The target is the NGG1p interacting factor NIF3 from an Alphaproteobacteria bacterium.

Target sequence: MSKWLDSYRVTIFVPLDALEDFILTVSPHIPAFLGTYDHVCWWSENGIEQSRKVKDGVIKRVPCARFECSLPYDEKKVTAFIETAVKPAHPWEEPVIVIQETKNLSPA

Starting nanobody, numbered sequentially along the chain: QVQLQESGGGLVQPGGSLRLSCAASGDIFKFKLSGWYRQSPGKQRELVATIISNGIAEHVYSVKGRFTISRENAKNAWYLQMNSLKPEDTGVYYCHAREPRKPGSWGQGTQVTVSS

Modelled complex:
């Protein structure tokens, strides 16, 4: 029977020209927690990230993918994933990373 | 501007080994992710392996167990050890690196030919 699992949804914006190597590097660290498959992630490539470094005055726009995965409801595991895999693999020093508390449905 | 130079390609028989090197030159360069891509005749360039600054290395399935990427941060260099080479590994191998907030840099490529 399917169960409702507490989880974290992690959303990361990744420049398109870094997307393939980011996925290869990061996805092995996504555990099999929703079923029998690990490496489970998804993305869309239609995004634009806009930012300005404070005091530089220049707005920049970068084509980005919205990359997402679900992780177990364990802050230590999410922190380790971000600090040891995501940040080192990401081309920016201050990537946008959003963490949401979610429910996932485990397959029967 | 970062410039990347590959070396170590060549002709080798099936089952043989080659070691590719990529050296970065130019301005002082700190890269978070570096890697190797390859392009077989008539095909698109494909990712082979990545390595990040903390040493985590990942390889595509088709080369896992045969190829090993490594890096020397002090030299701005990284390597691809290729063992148990197969004819399908034939292609031009490109090194790749990313600086923060810039498009990635590519080498000019080194030919690897696996043929009897």
């Amino acid at each position: 029977m399917s169960k409702w699992l507490d989880s974290y949804r992690v959303t990361i914006f990744v420049p398109l020209d870094a997307l393939e190597d980011f996925i290869l590097t990061v996805s092995p660290h996504i555990p099999a927690f929703l079923g029998t498959y690990d490496h489970v992630c998804w993305w869309s490539e239609n995004g634009i990230e806009q930012s300005r470094k404070v005091k530089d005055g220049v707005i920049k726009r970068v084509p980005c993918a919205r990359f997402e995965c679900s992780l177990p409801y364990d802050e230590k595991k999410v922190t380790a994933f971000i600090e040891t895999a995501v940040k080192p693999a990401h081309p920016w020093e201050e990537p946008v990373i959003v963490i949401q508390e979610t429910k996932n449905l485990s397959p029967a | 501007q970062v410039q990347l130079q590959e070396s170590g390609g060549g002709l080798v028989q099936p089952g043989g080994s080659l070691r590719l090197s990529c050296a970065a030159s130019g301005d002082i360069f700190k890269f978070k992710l570096s890697g190797w891509y390859r392009q077989s005749p008539g095909k698109q360039r494909e990712l082979v392996a990545t390595i990040i600054s903390n040493g985590i290395a990942e390889h595509v399935y088709s080369v896992k167990g045969r190829f090993t990427i490594s890096r020397e941060n002090a030299k701005n260099a990284w390597y691809l050890q290729m063992n148990s080479l197969k004819p399908e590994d034939t292609g031009v191998y490109y090194c790749h690196a990313r600086e923060p907030r810039k498009p990635g840099s590519w080498g000019q490529g080194t030919q690897v030919t696996v043929s009897s």

Every structure and every change in binding described here comes from computation, and none has been checked by experiment.

The first candidate is K32W+I52H. Lys32 in the binder's CDR1 hydrogen-bonds to the backbone of target Lys87, His90 and Trp92 and rests against Pro88, while Ile52 in CDR2 contacts target Thr25, Pro88 and Ala89. The pair is predicted to bind far worse than the starting design, which remains the reference. No reliable pose emerges. Tryptophan probably cannot replace lysine's hydrogen bonds, though either swap could be responsible.

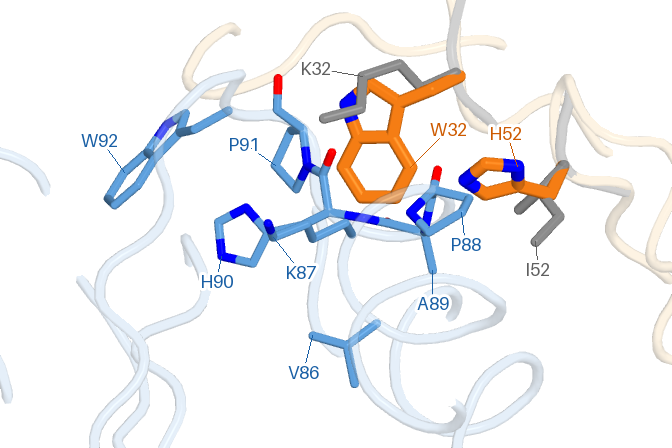
K32W+I52H overlaid on the reference pose near target Lys87, Pro88, His90 and Trp92, with old side chains gray, new ones orange and target residues blue. Each close-up shows one of several predicted models, with close polar atoms joined by dashes; some don't hold up in repeat predictions, and the text doesn't count them.

K32R+T50F changes the same lysine along with Thr50 in CDR2, which touches target Asp21 and Leu24 and hydrogen-bonds to Thr25. The predicted effect is strongly negative, and the binder's placement becomes uncertain. Arginine keeps the charge, but both new side chains are larger and may crowd the interface.

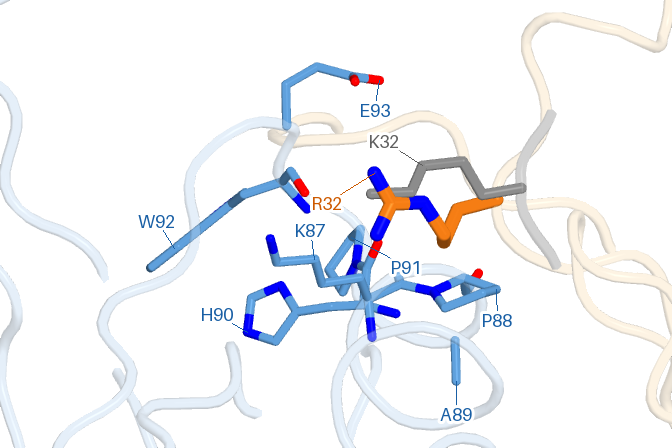
K32R overlaid on the reference pose beside target Lys87 through Glu93.

E58Q removes the charge of Glu58, a CDR2 residue lying against target Leu24, Thr25 and Pro28. This candidate underperforms in silico. The two residues are nearly the same size, so charge may matter, but there is no dependable pose to show how.

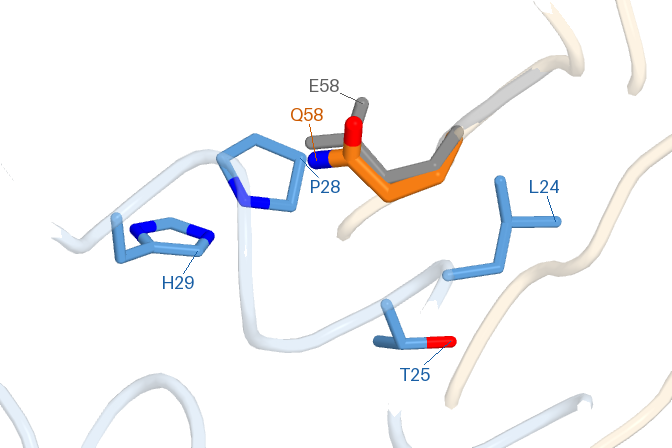
E58Q with target Leu24, Thr25, Pro28 and His29.

T50S+R98P trims Thr50 and replaces Arg98 in CDR3, which forms a salt bridge with target Asp17 and contacts Ala18 and Pro91. It is far inferior by the score and finds no clear binding mode. The missing methyl, the lost charge or proline's constraint on the loop could each contribute.

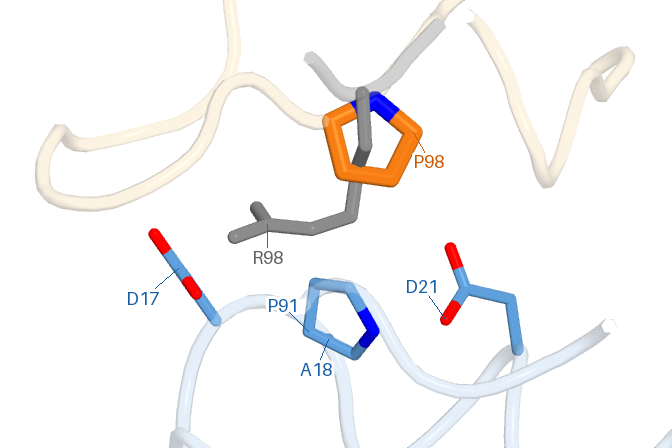
R98P overlaid on the reference pose near target Asp17, Ala18, Asp21 and Pro91.

E58N puts a shorter, neutral side chain where Glu58 meets the target helix around Thr25. It is predicted to weaken binding. The geometry is unresolved, but as with glutamine, an amide seems a poor substitute here.

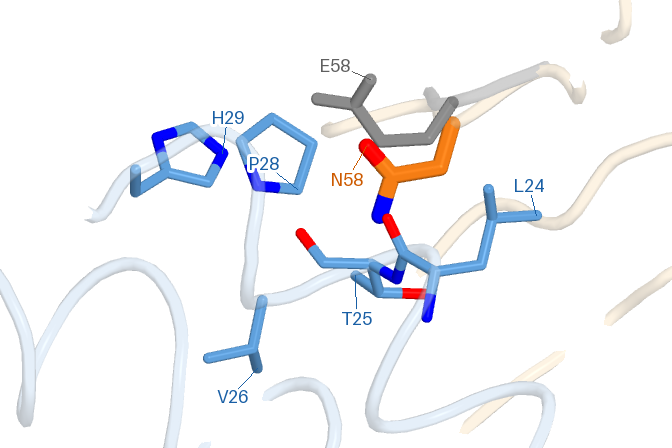
E58N overlaid on the reference pose by target Leu24, Thr25, Pro28 and His29.

L33N alters Leu33 in CDR1, which sits against target Asp21 and Ala89. The candidate is predicted to bind worse and cannot be placed with confidence. A likely reason is that asparagine offers less nonpolar surface and costs more to remove from water.

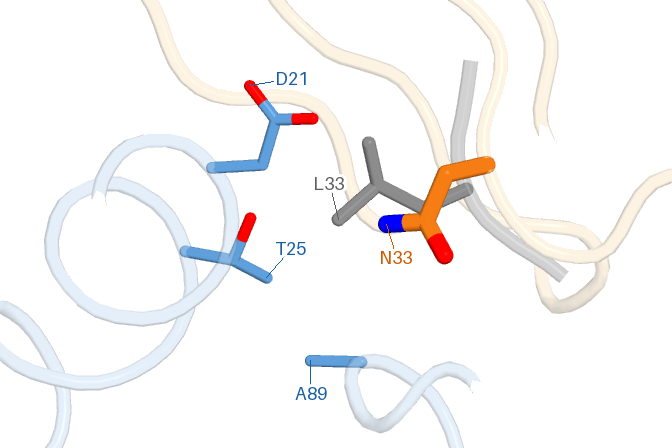
L33N with target Asp21, Thr25 and Ala89.

T50E+P103H replaces Thr50, the hydrogen-bond partner of target Thr25, and Pro103 in CDR3, which only grazes target Asp17. It underperforms badly in silico, leaving no trustworthy pose. Glutamate may be repelled by target Asp21, although the histidine's share is unknown.

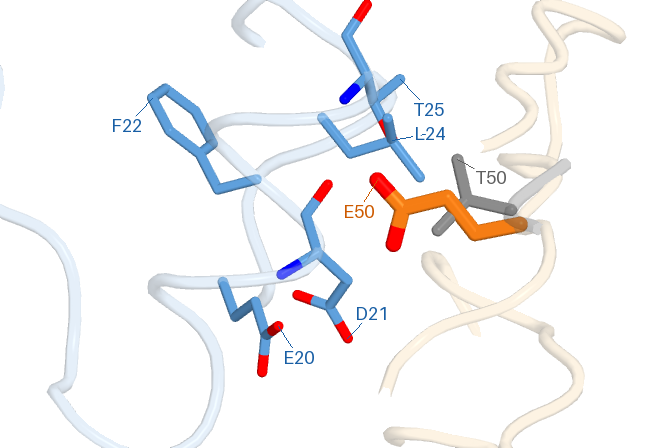
T50E overlaid on the reference pose near target Glu20, Asp21, Leu24 and Thr25.

E58Y brings an aromatic ring to the spot where Glu58 touches target Leu24, Thr25 and Pro28. It is predicted to bind far better and becomes the reference. Tyr58 hydrogen-bonds to the backbone of target Pro28 and leans on His29, suggesting that a ring tipped with a hydroxyl suits this site.

The whole pose also shifts. Binder Leu33 leaves target Asp21 and Ala89 for Pro88, and framework Leu47 loses target Glu20. Framework Tyr37 now contacts target Leu24 and hydrogen-bonds to Thr25, so some of the gain may arise away from the swap itself.

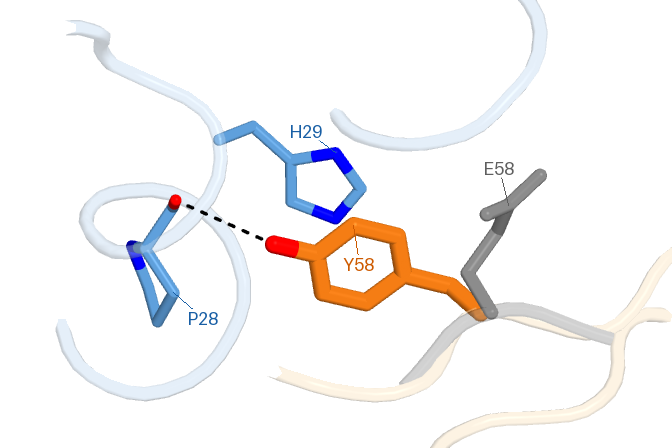
E58Y beside target Pro28 and His29, with the old binder overlaid on the new pose.

Y58W enlarges the ring that engages target Pro28 and His29. Against the new reference, the predicted effect is sharply negative, with no well-defined pose. Aromatic character alone appears insufficient: tryptophan is bulkier and lacks tyrosine's hydroxyl.

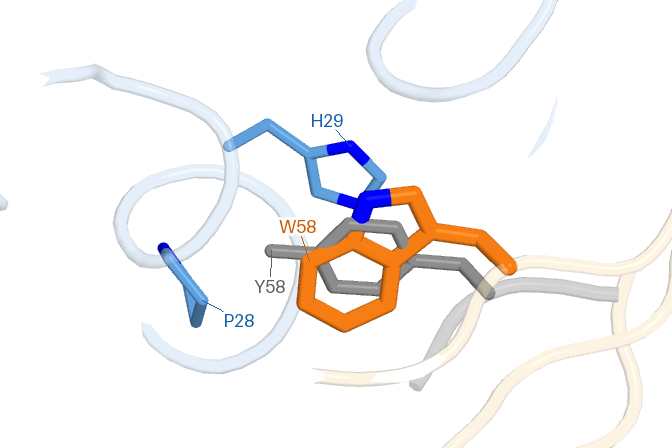
Y58W with target Pro28 and His29.

I56E adds a charge at Ile56 in CDR2, which just brushes target Thr84. The candidate is inferior by the score. Glu56 makes the same marginal contact, so the contacts do not explain the loss.

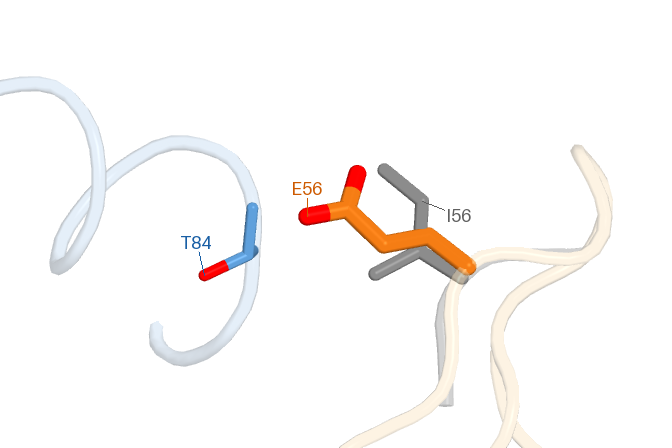
I56E with target Thr84.

I52V takes one carbon from Ile52, now resting on target Pro88. This swap is predicted to weaken binding. Valine still reaches that proline, but binder Lys32 no longer does, which hints that isoleucine supports the packing around it.

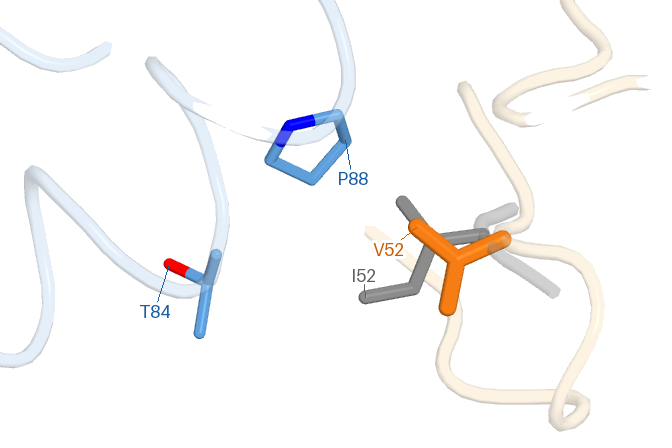
I52V with target Thr84 and Pro88.

L33I moves the branch point of Leu33, another neighbor of target Pro88. The result is predicted to bind much worse, and its pose is uncertain. Taken with L33N, this suggests that the position needs leucine's shape as well as its nonpolar character.

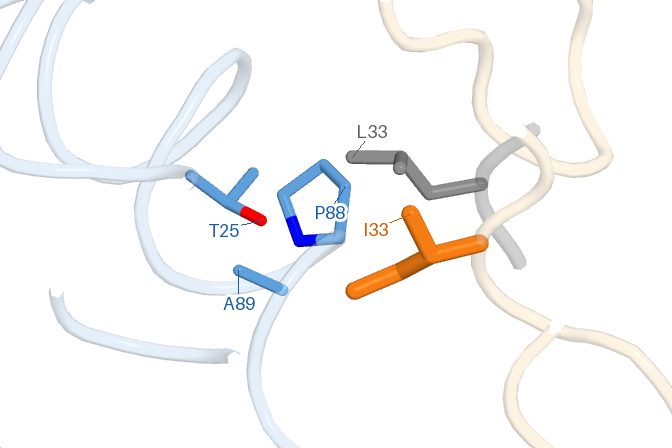
L33I with target Thr25, Pro88 and Ala89.

I52G+G104E removes the Ile52 side chain from target Pro88 and replaces Gly104 in CDR3, whose backbone hydrogen-bonds to target Asp21. By the score it is far inferior, and no convincing complex emerges. Lost packing and an acid placed near an acid are both plausible causes.

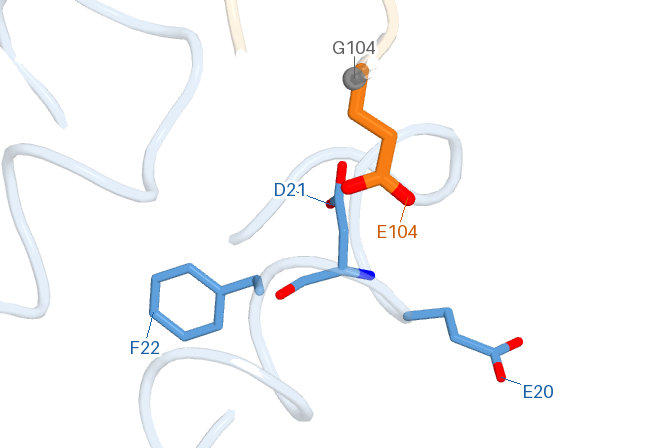
G104E overlaid on the reference pose near target Glu20, Asp21 and Phe22.

A57T changes Ala57 in CDR2, which has no persistent contact with the target. Predicted binding is essentially unchanged, and the swap is not kept. Thr57 also stays clear of the target. Binder Ile52 gains target Thr84, while binder His96 and Gly104 lose hydrogen bonds to target Asp21, changes that may offset each other.

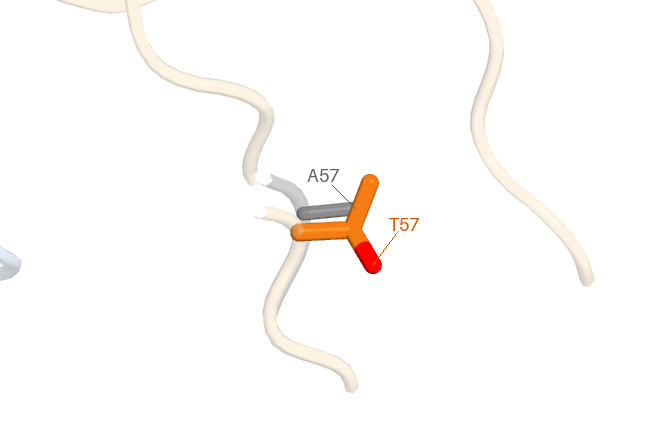
A57T, with no target residue close enough to draw.

I56E+R101D combines the swap at the edge of target Thr84 with a charge reversal at Arg101 in CDR3, whose backbone hydrogen-bonds to that of target Pro91. It outperforms the reference in silico, and both swaps are carried forward. Asp101 keeps the backbone bond, and Glu56 settles against target Thr84. Binder Leu33 and Ile52 gain target Ala89 and Thr84 respectively, and framework Trp106 replaces binder His96 as a hydrogen-bond partner of target Asp21.

Since I56E alone is unfavorable, R101D seems to make the difference, by itself or together with Glu56. An acid might suit nearby target Lys60 better than arginine does, though no salt bridge appears.

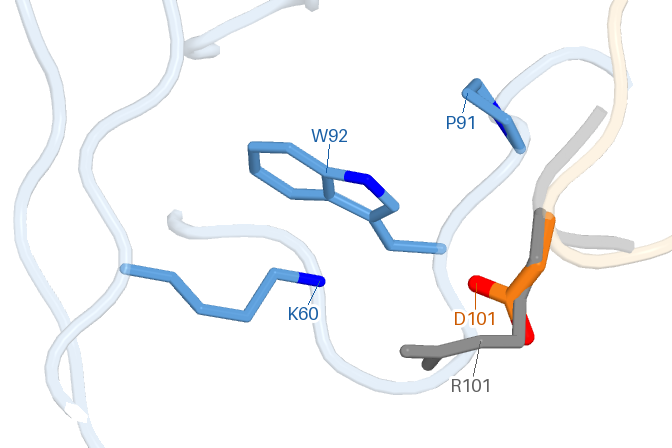
R101D with target Lys60, Pro91 and Trp92.

Y58R exchanges the tyrosine at target Pro28 and His29 for a flexible, positive side chain. The predicted effect is negative. Arg58 keeps target His29 and hydrogen-bonds to Thr84, but the bond to Pro28 disappears. Binder Ile52 also loses target Thr84, while binder His96 regains its bond to target Asp21. The new bonds apparently do not make up for tyrosine's fit.

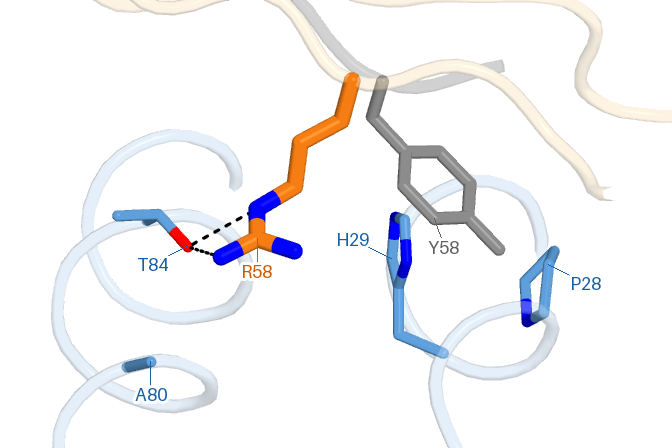
Y58R with target Pro28, His29, Ala80 and Thr84.

R98V replaces Arg98, which now forms a salt bridge with target Asp21, hydrogen-bonds to the Ala89 backbone and lies against Ala89 and Pro91. The candidate is about level by the score, so the reference stands. Val98 retains only target Ala89, while binder Pro100 picks up target Glu93. That contact may compensate, or arginine's polar bonds may barely repay the cost of shedding water.

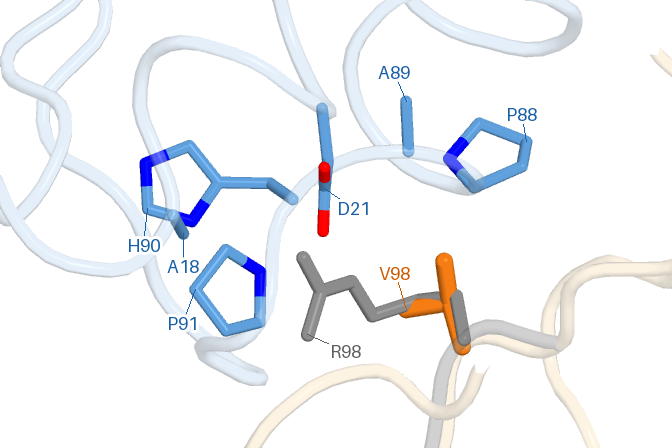
R98V with target Asp21, Ala89 and Pro91.

The best design overall carries E58Y+I56E+R101D and is predicted to bind far better than the start, with a confidently modelled interface.

Final sequence: QVQLQESGGGLVQPGGSLRLSCAASGDIFKFKLSGWYRQSPGKQRELVATIISNGEAYHVYSVKGRFTISRENAKNAWYLQMNSLKPEDTGVYYCHAREPDKPGSWGQGTQVTVSS

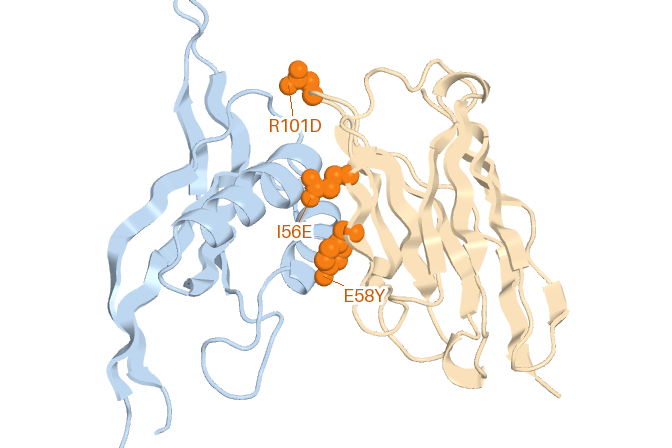
The final complex, with the target pale blue, the binder pale orange and side chains that differ from the start as orange spheres.

The predictions favor a binder that engages both the target helix from Asp21 to His29 and the stretch from Thr84 to Trp92. On the first, the clearest preference is tyrosine at binder position 58, with its ring on target His29 and a hydrogen bond to the Pro28 backbone. Framework Tyr37, Leu47 and Trp106 cover more of that helix, though none is varied. On the second, the predictions favor binder Leu33 and Ile52 fitted around target Pro88, and probably Lys32 bonding to the target backbone, although it is changed only in pairs. Acids at binder positions 56 and 101 are favored together, while position 57 tolerates threonine and position 98 valine.

The predictions argue against amides, tryptophan or arginine at position 58, reshaping or shrinking the nonpolar side chains at 33 and 52, and Glu56 without Asp101. Every paired swap involving binder Lys32 or Thr50 also fares poorly, so both are best left in place.